# A minibinder against a Pricia receiver domain

The binder covered a largely helical surface of a response regulator receiver domain-containing protein from Pricia. Hydrophobic side chains ran along one target helix, with acidic residues at one end and basic residues at the other, and a loop leading into another helix lay alongside.

Target sequence: MKYDLIYLVDDFDVVNFLHRILLRKLGLEERAKVFTNPEKALEDIQAHGGEDLRILILLDINMPEMSGFEFLEHMMVGTFSQNIDVIIVTSSVSESDMGLAKEYPRFVRDFVTKPLQINRLRDITKSVDGIEKSNLP

The starting design was an 80-residue minibinder with three helices.

Starting sequence: MSEEEKYQKKLDKEADRALKELLKIIEKRSGGKLKISEERKKKLKKSLREFFEEADDPKKSKDPQEKKQTILEEVEEILQ

The two are predicted to dock like this:
């Protein structure tokens, strides 16, 4: 398993639900943290700042009080000690939003439509099982 | 019970659980005022079932001849 925590950040709770049931199907639901308020998600991520954690964020763009791009700006200017990967999820793909997403290469790994497809989510979260462990019978 | 029957039963239980959770979300968003017909519930369950089937067998996904109304689109129609 690549990630210790998986943040689902979208103001539309049905999207968060769909991503959560995909994670349930992958056996990863217990690692999920669900937020409809992006500012609270940032606070929670920062609260883990003293821990050596790998974090995945599924991040919506169009949120009413803090857009996904504003969320990313907070991450860029803040101090985050965790390894954080972001997948931007959106209702439709626009060239301007794709261009903006490329301005955050430190965090953003992909830009996809909602909901994220299970195959993509499986690939992103795929565990490197047994590579660093001994192979005992 | 055959392995196919066991799978279909497991899939049905997963879809039922997910449907109950989804209906609670819809009810909460509508302030409890929305009545969802049994036909809409059956359609939502079918879509959830297909969602789980695609997760179990990725080769089945993306039939270009099938209608592609997403669960999100179905919920949006319900909430209008």
């Amino acid at each position: 398993m690549k990630y210790d925590l998986i943040y689902l950040v979208d103001d539309f709770d049905v999207v968060n639900f769909l991503h959560r049931i995909l994670l349930r199907k992958l056996g990863l639901e217990e690692r999920a943290k669900v937020f409809t308020n992006p500012e609270k998600a940032l606070e929670d991520i920062q609260a883990h700042g003293g821990e050596d954690l790998r974090i995945l964020i599924l991040l919506d763009i169009n949120m009413p009080e803090m857009s996904g791009f504003e969320f990313l700006e907070h991450m860029m200017v803040g101090t985050f000690s965790q390894n954080i990967d972001v997948i931007i999820v959106t209702s439709s793909v626009s060239e301007s939003d794709m261009g903006l997403a490329k301005e955050y290469p430190r965090f953003v790994r992909d830009f996809v439509t909602k909901p994220l497809q299970i195959n993509r989510l499986r690939d992103i979260t795929k565990s490197v099982d047994g590579i660093e462990k001994s192979n005992l019978p | 019970m055959s392995e196919e029957e066991k799978y279909q039963k497991k899939l049905d239980k997963e879809a039922d659980r997910a449907l109950k959770e989804l209906l609670k979300i819809i009810e909460k968003r509508s302030g409890g005022k929305l009545k969802i017909s049994e036909e809409r519930k059956k359609k939502l369950k079918k879509s959830l079932r297909e969602f789980f089937e695609e997760a179990d067998d990725p080769k089945k996904s993306k039939d270009p001849q099938e209608k592609k109304q997403t669960i999100l689109e179905e919920v949006e129609e319900i909430l209008q």

All structures and outcomes here were computed rather than measured, and real binding may differ. Each mutant was built on and compared with the template, meaning the best design up to that point.

## A18I+L22V

In binder helix 1, A18 grazed target F17, and L22 rested against target V14 and F17. As a result of A18I+L22V, predicted affinity decreased, and the pair was dropped. I18 reached target F17 and I21, but V22 lost V14, and binder F51 lost I21. Crowding at position 18 or thinner packing at 22 could have been responsible.

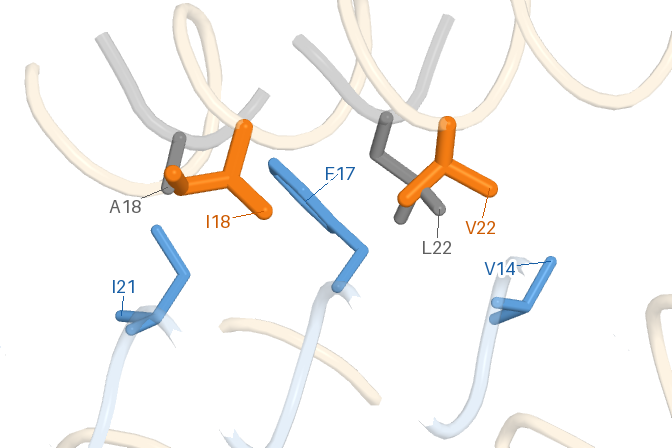
A18I+L22V beside target V14, F17 and I21, with old side chains in gray, new ones in orange and target residues in blue. Each close-up shows one of several predicted models, with close polar atoms joined by dashes; the discussion ignores those that don't recur across predictions.

## P58I+E76M

Binder P58, in a loop, lightly brushed target N119, while E76 in helix 3 just reached target F12. Modelled binding under P58I+E76M was preserved, and the template stayed unchanged. M76 settled against target F12, and I58 made no lasting contact. The added hydrophobic contact may have been too peripheral to matter.

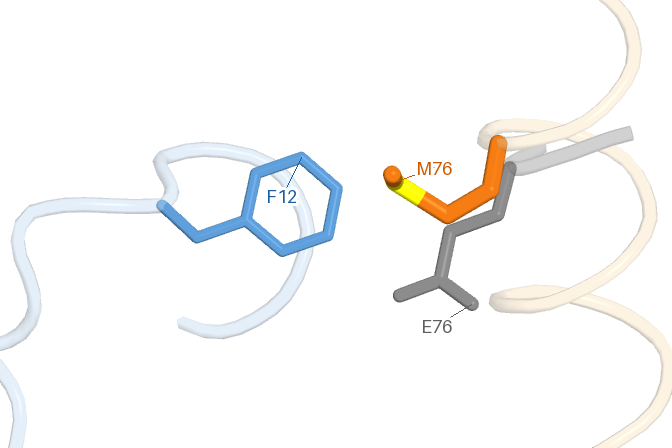
E76M beside target F12.

## K62S

K62, in binder helix 3, had no stable contact with the target. Adding K62S was expected to leave binding about the same, and it was not kept. Serine made no contact either, which suggested that this position lay outside the interface.

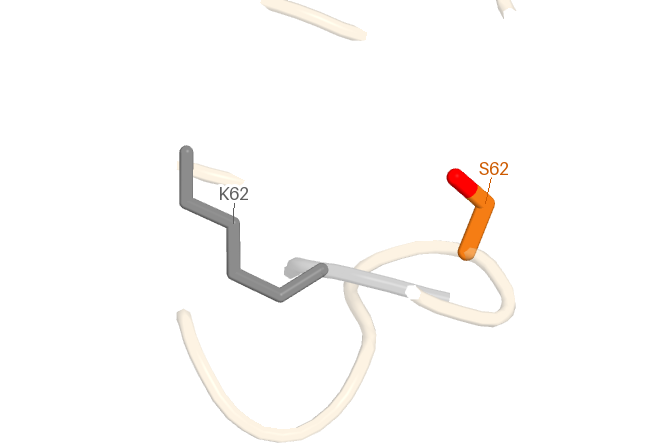
K62S, with the old binder laid onto the new pose and no target residue close enough to draw.

## I25V

I25, in binder helix 1, lay against target D13 and F17. When I25V was introduced, predicted binding held steady, so the template remained as it was. Valine touched both residues and also target V14, while binder R29 gained a hydrogen bond to the backbone of target D11. The smaller branched side chain apparently served equally well.

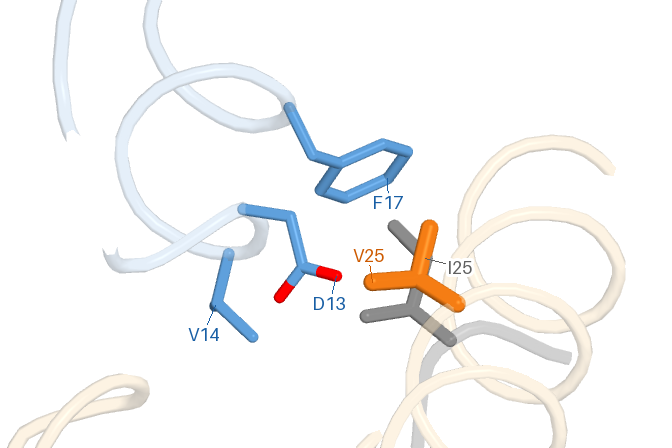
I25V with target D13, V14 and F17.

## L22F+I25F

Binder L22 and I25, a helical turn apart, together covered target D13, V14 and F17. The computed effect of L22F+I25F was a large loss of binding, and both were discarded. F22 retained only target F17, F25 touched D13 and V14, and binder L72 lost V14. Neighbouring aromatic rings were probably too bulky here, although their separate effects were unknown.

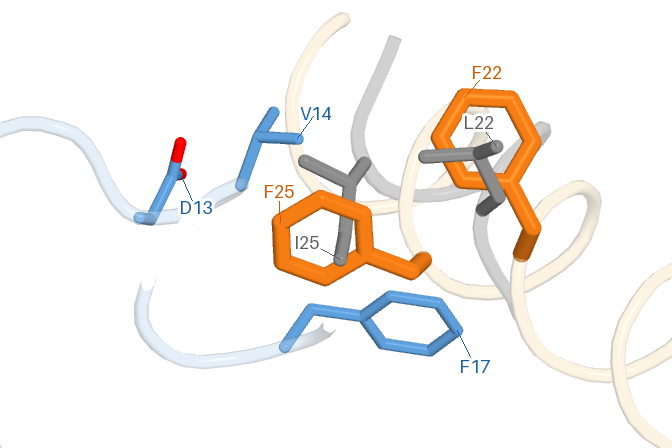
L22F+I25F with target D13, V14 and F17.

## E14L+K62N

E14, in binder helix 1, formed a salt bridge with target K25, whereas binder K62 had no steady partner. With E14L+K62N, predicted affinity fell sharply, and the template was retained. Neither new residue engaged the target. Losing the charge pair was the likeliest cause, since position 62 had tolerated serine, but asparagine there was not tested alone.

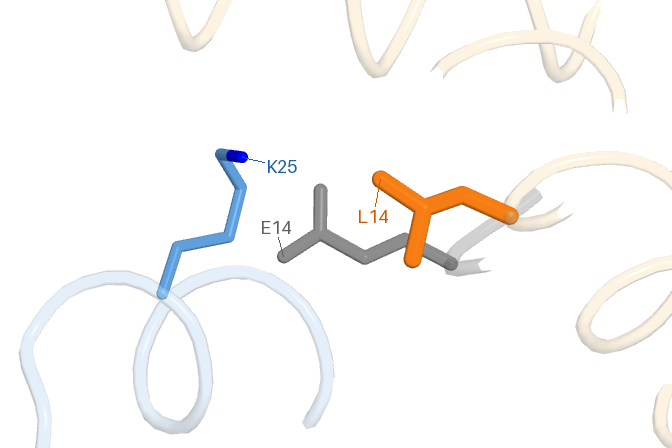
E14L near target K25.

## L22W+F51W

Binder L22 contacted target V14 and F17, and F51 in helix 2 sat against I21 and L22 of the target. Modelled binding under L22W+F51W was severely impaired, and the mutant was set aside. W22 added target L18, while W51 exchanged target I21 for L18 and P115. Binder L72 lost target F12 and V14, suggesting that the large rings made their contacts at the expense of helix 3.

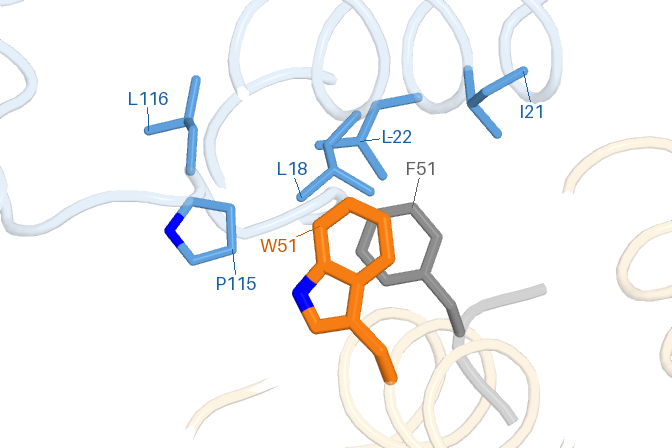
F51W among target L18, I21, L22, P115 and L116.

## R17W+F52R

Binder R17, in helix 1, lay against target R24 despite their like charges, and F52 in helix 2 touched target I21 and K25. Adding R17W+F52R was predicted to weaken binding, so neither was kept. W17 stayed against R24, but R52 lost I21 and brought positive charge close to K25. The salt bridges from binder E14 and E21 also disappeared, so a poorer match to this basic patch was a plausible cause.

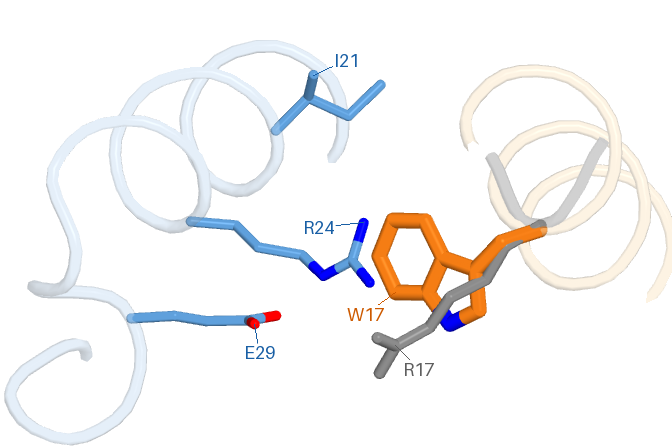
R17W with target I21, R24 and E29.

## L22R+I71R

Binder L22 covered target V14 and F17, while I71 in helix 3 met target L18. When L22R+I71R was introduced, computed binding declined steeply, and the template stood. The binder shifted on the target. R22 gained a salt bridge with target D13, but R71 lost its hold on L18. The cost of placing charges in a hydrophobic region probably outweighed the new pairing.

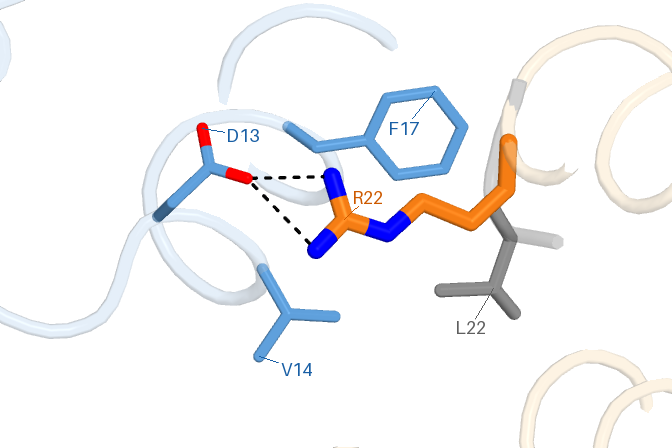
L22R with target D13, V14 and F17.

## L48Q

L48, in binder helix 2, only skimmed target F17. L48Q reduced predicted binding relative to the template and was rejected. Glutamine made glancing contacts with target F17, L18 and I21, which did not explain the decline. A polar amide may have disturbed the packing where the binder's core met the interface.

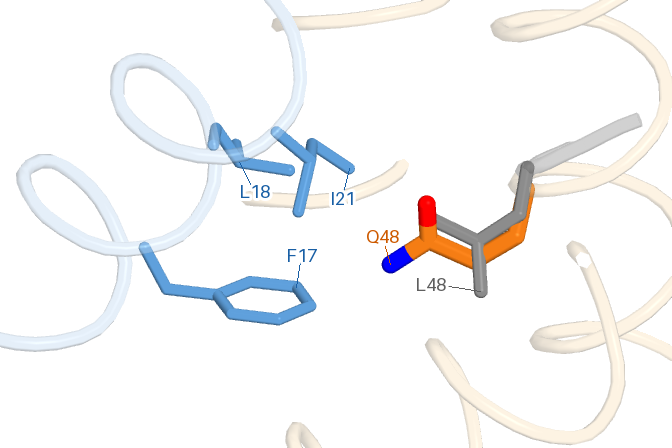
L48Q near target F17, L18 and I21.

## I25V+F52L

Binder I25 touched target D13 and F17, and F52 leaned on target I21 and K25. As a result of I25V+F52L, predicted affinity increased, and this mutant became the template. V25 kept the same partners, while L52 only grazed its own. Binder R29 gained a hydrogen bond to the target D11 backbone, and binder K68 reached target P115.

Because I25V alone had been neutral, the gain pointed to F52L, by itself or in combination. A smaller hydrophobic residue may have let the binder seat more comfortably.

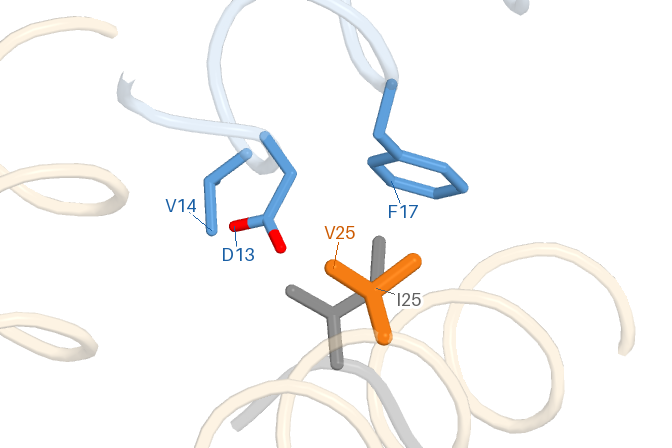
I25V beside target D13, V14 and F17.

## K68Q

In the new template, K68 of binder helix 3 rested on target P115. Modelled binding under K68Q was improved, and the mutation was carried forward. Glutamine kept that contact and formed a hydrogen bond to the backbone of target L116. Nearby, binder P58 met target I118 and N119, and binder P64 met Q117. The neutral amide, which can both donate and accept hydrogen bonds, probably suited this exposed backbone better than lysine had.

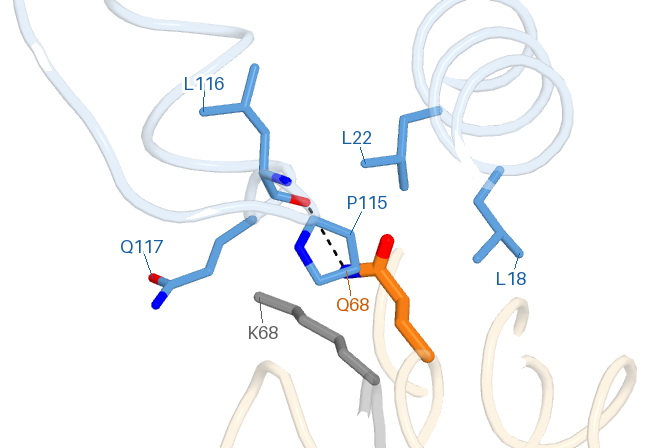
K68Q with target L18, L22, P115, L116 and Q117.

## L72V

L72, in binder helix 3, spanned target F12, V14, L18 and P115. Adding L72V was expected to make binding no different, and the template kept leucine. Valine retained only target F12. The contacts did not explain why so much packing could be lost at so little cost.

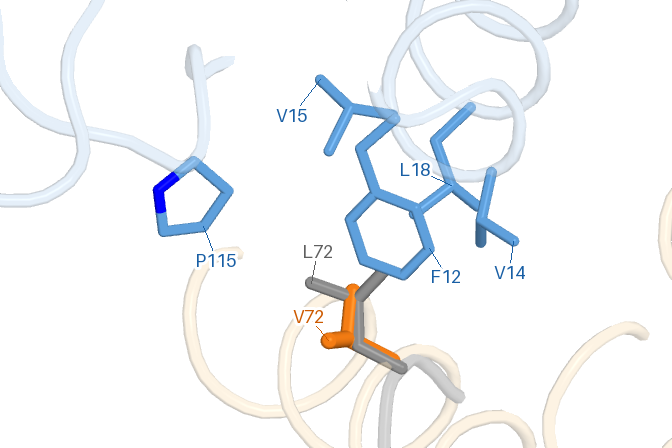
L72V with target F12, V14, V15, L18 and P115.

## V25K+Q65K

Binder V25 now touched target D13 and V14. Q65, in helix 3, lay against target Q117 and hydrogen-bonded to T113 and the P115 backbone. When V25K+Q65K was introduced, predicted binding held steady, and the pair was not adopted. K25 of the binder contacted target D13 and F17, while binder R29 lost its salt bridge to D13. K65 kept T113 and Q117 but lost the backbone bond. Lysine's long, flexible chain may have substituted adequately at both sites.

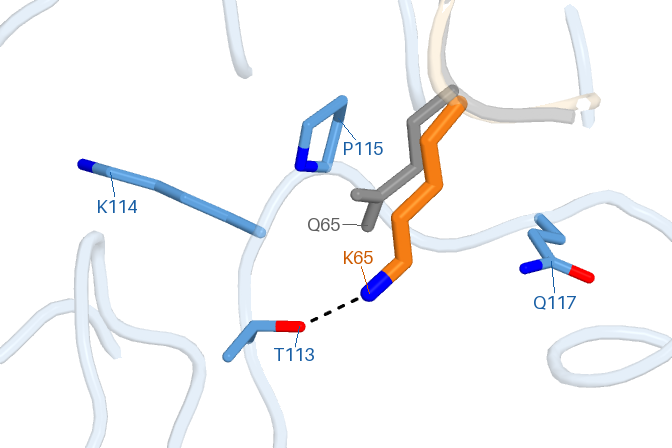
Q65K with target T113, K114, P115 and Q117.

## S61D+P64N

Near the start of binder helix 3, S61 had no persistent target contact, and P64 touched target Q117. The computed effect of S61D+P64N was stronger binding, and both mutations entered the template. D61 hydrogen-bonded to target Q117 and to the backbone of I118 and N119, while N64 only brushed target L22 and I118. The backbone of binder P58 also bonded to N119.

Aspartate suits the free backbone NH groups at the start of a helix, such as the target helix beginning at I118. That capping was a likely source of the gain, though neither mutation was tested alone.

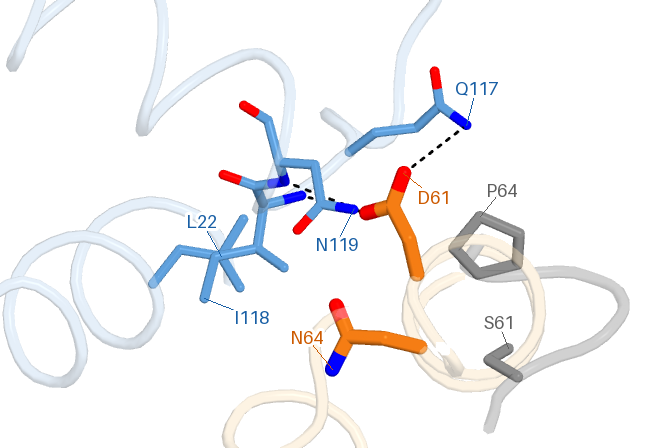
S61D+P64N with target L22, Q117, I118 and N119, the old binder laid onto the new pose.

## A18I+Q68W

Binder A18 scarcely reached target F17, while Q68 touched target L18 and P115 and bonded to the L116 backbone. As a result of A18I+Q68W, predicted affinity decreased, and the pair was dropped. I18 again met target F17 and I21. W68 spread across target V15, L18, H19, K114 and P115 but lacked the backbone bond. That loss, or crowding by either larger residue, could have accounted for the decline.

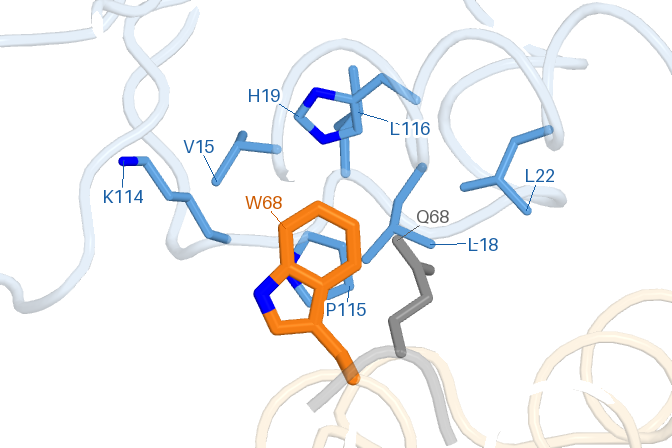
Q68W among target V15, L18, H19, L22, K114, P115 and L116.

## I25V+F52L+S61D+P64N+K68Q

The best design carried these five mutations and was predicted to bind far better than the starting design, with a confidently modelled interface.

Final sequence: MSEEEKYQKKLDKEADRALKELLKVIEKRSGGKLKISEERKKKLKKSLREFLEEADDPKKDKDNQEKQQTILEEVEEILQ

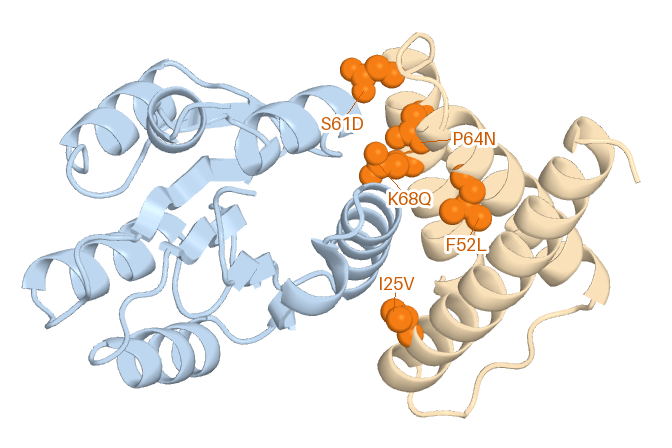
The whole final complex, with the target in pale blue, the binder in pale orange and side chains that differ from the start as orange spheres.

## What this target wants from a binder

The predictions favored a hydrophobic centre without added bulk. Binder L22, V25, L48, F51, I71, L72 and V75 covered the target's nonpolar face from F12 to L22. Every mutant that replaced binder L22 fared worse, as did both containing A18I, although each carried a second mutation. Leucine was preferred to glutamine at binder position 48 and, alongside V25, to phenylalanine at 52. Positions 25 and 72 tolerated valine.

Around that centre, the favored designs kept complementary charges: binder E14 and D56 against target K25, E21 against target R24, and R29 against target D13. Along target P115 to N119, the predictions favored polar side chains able to hydrogen-bond to the backbone, namely binder Q68, Q65 and D61, the last introduced together with N64.

The changes to avoid, mostly inferred from paired mutations, were larger aromatics or arginines in the hydrophobic centre, and removal of an acid or addition of a base beside target K25. Touching more of the target did not by itself improve predicted binding.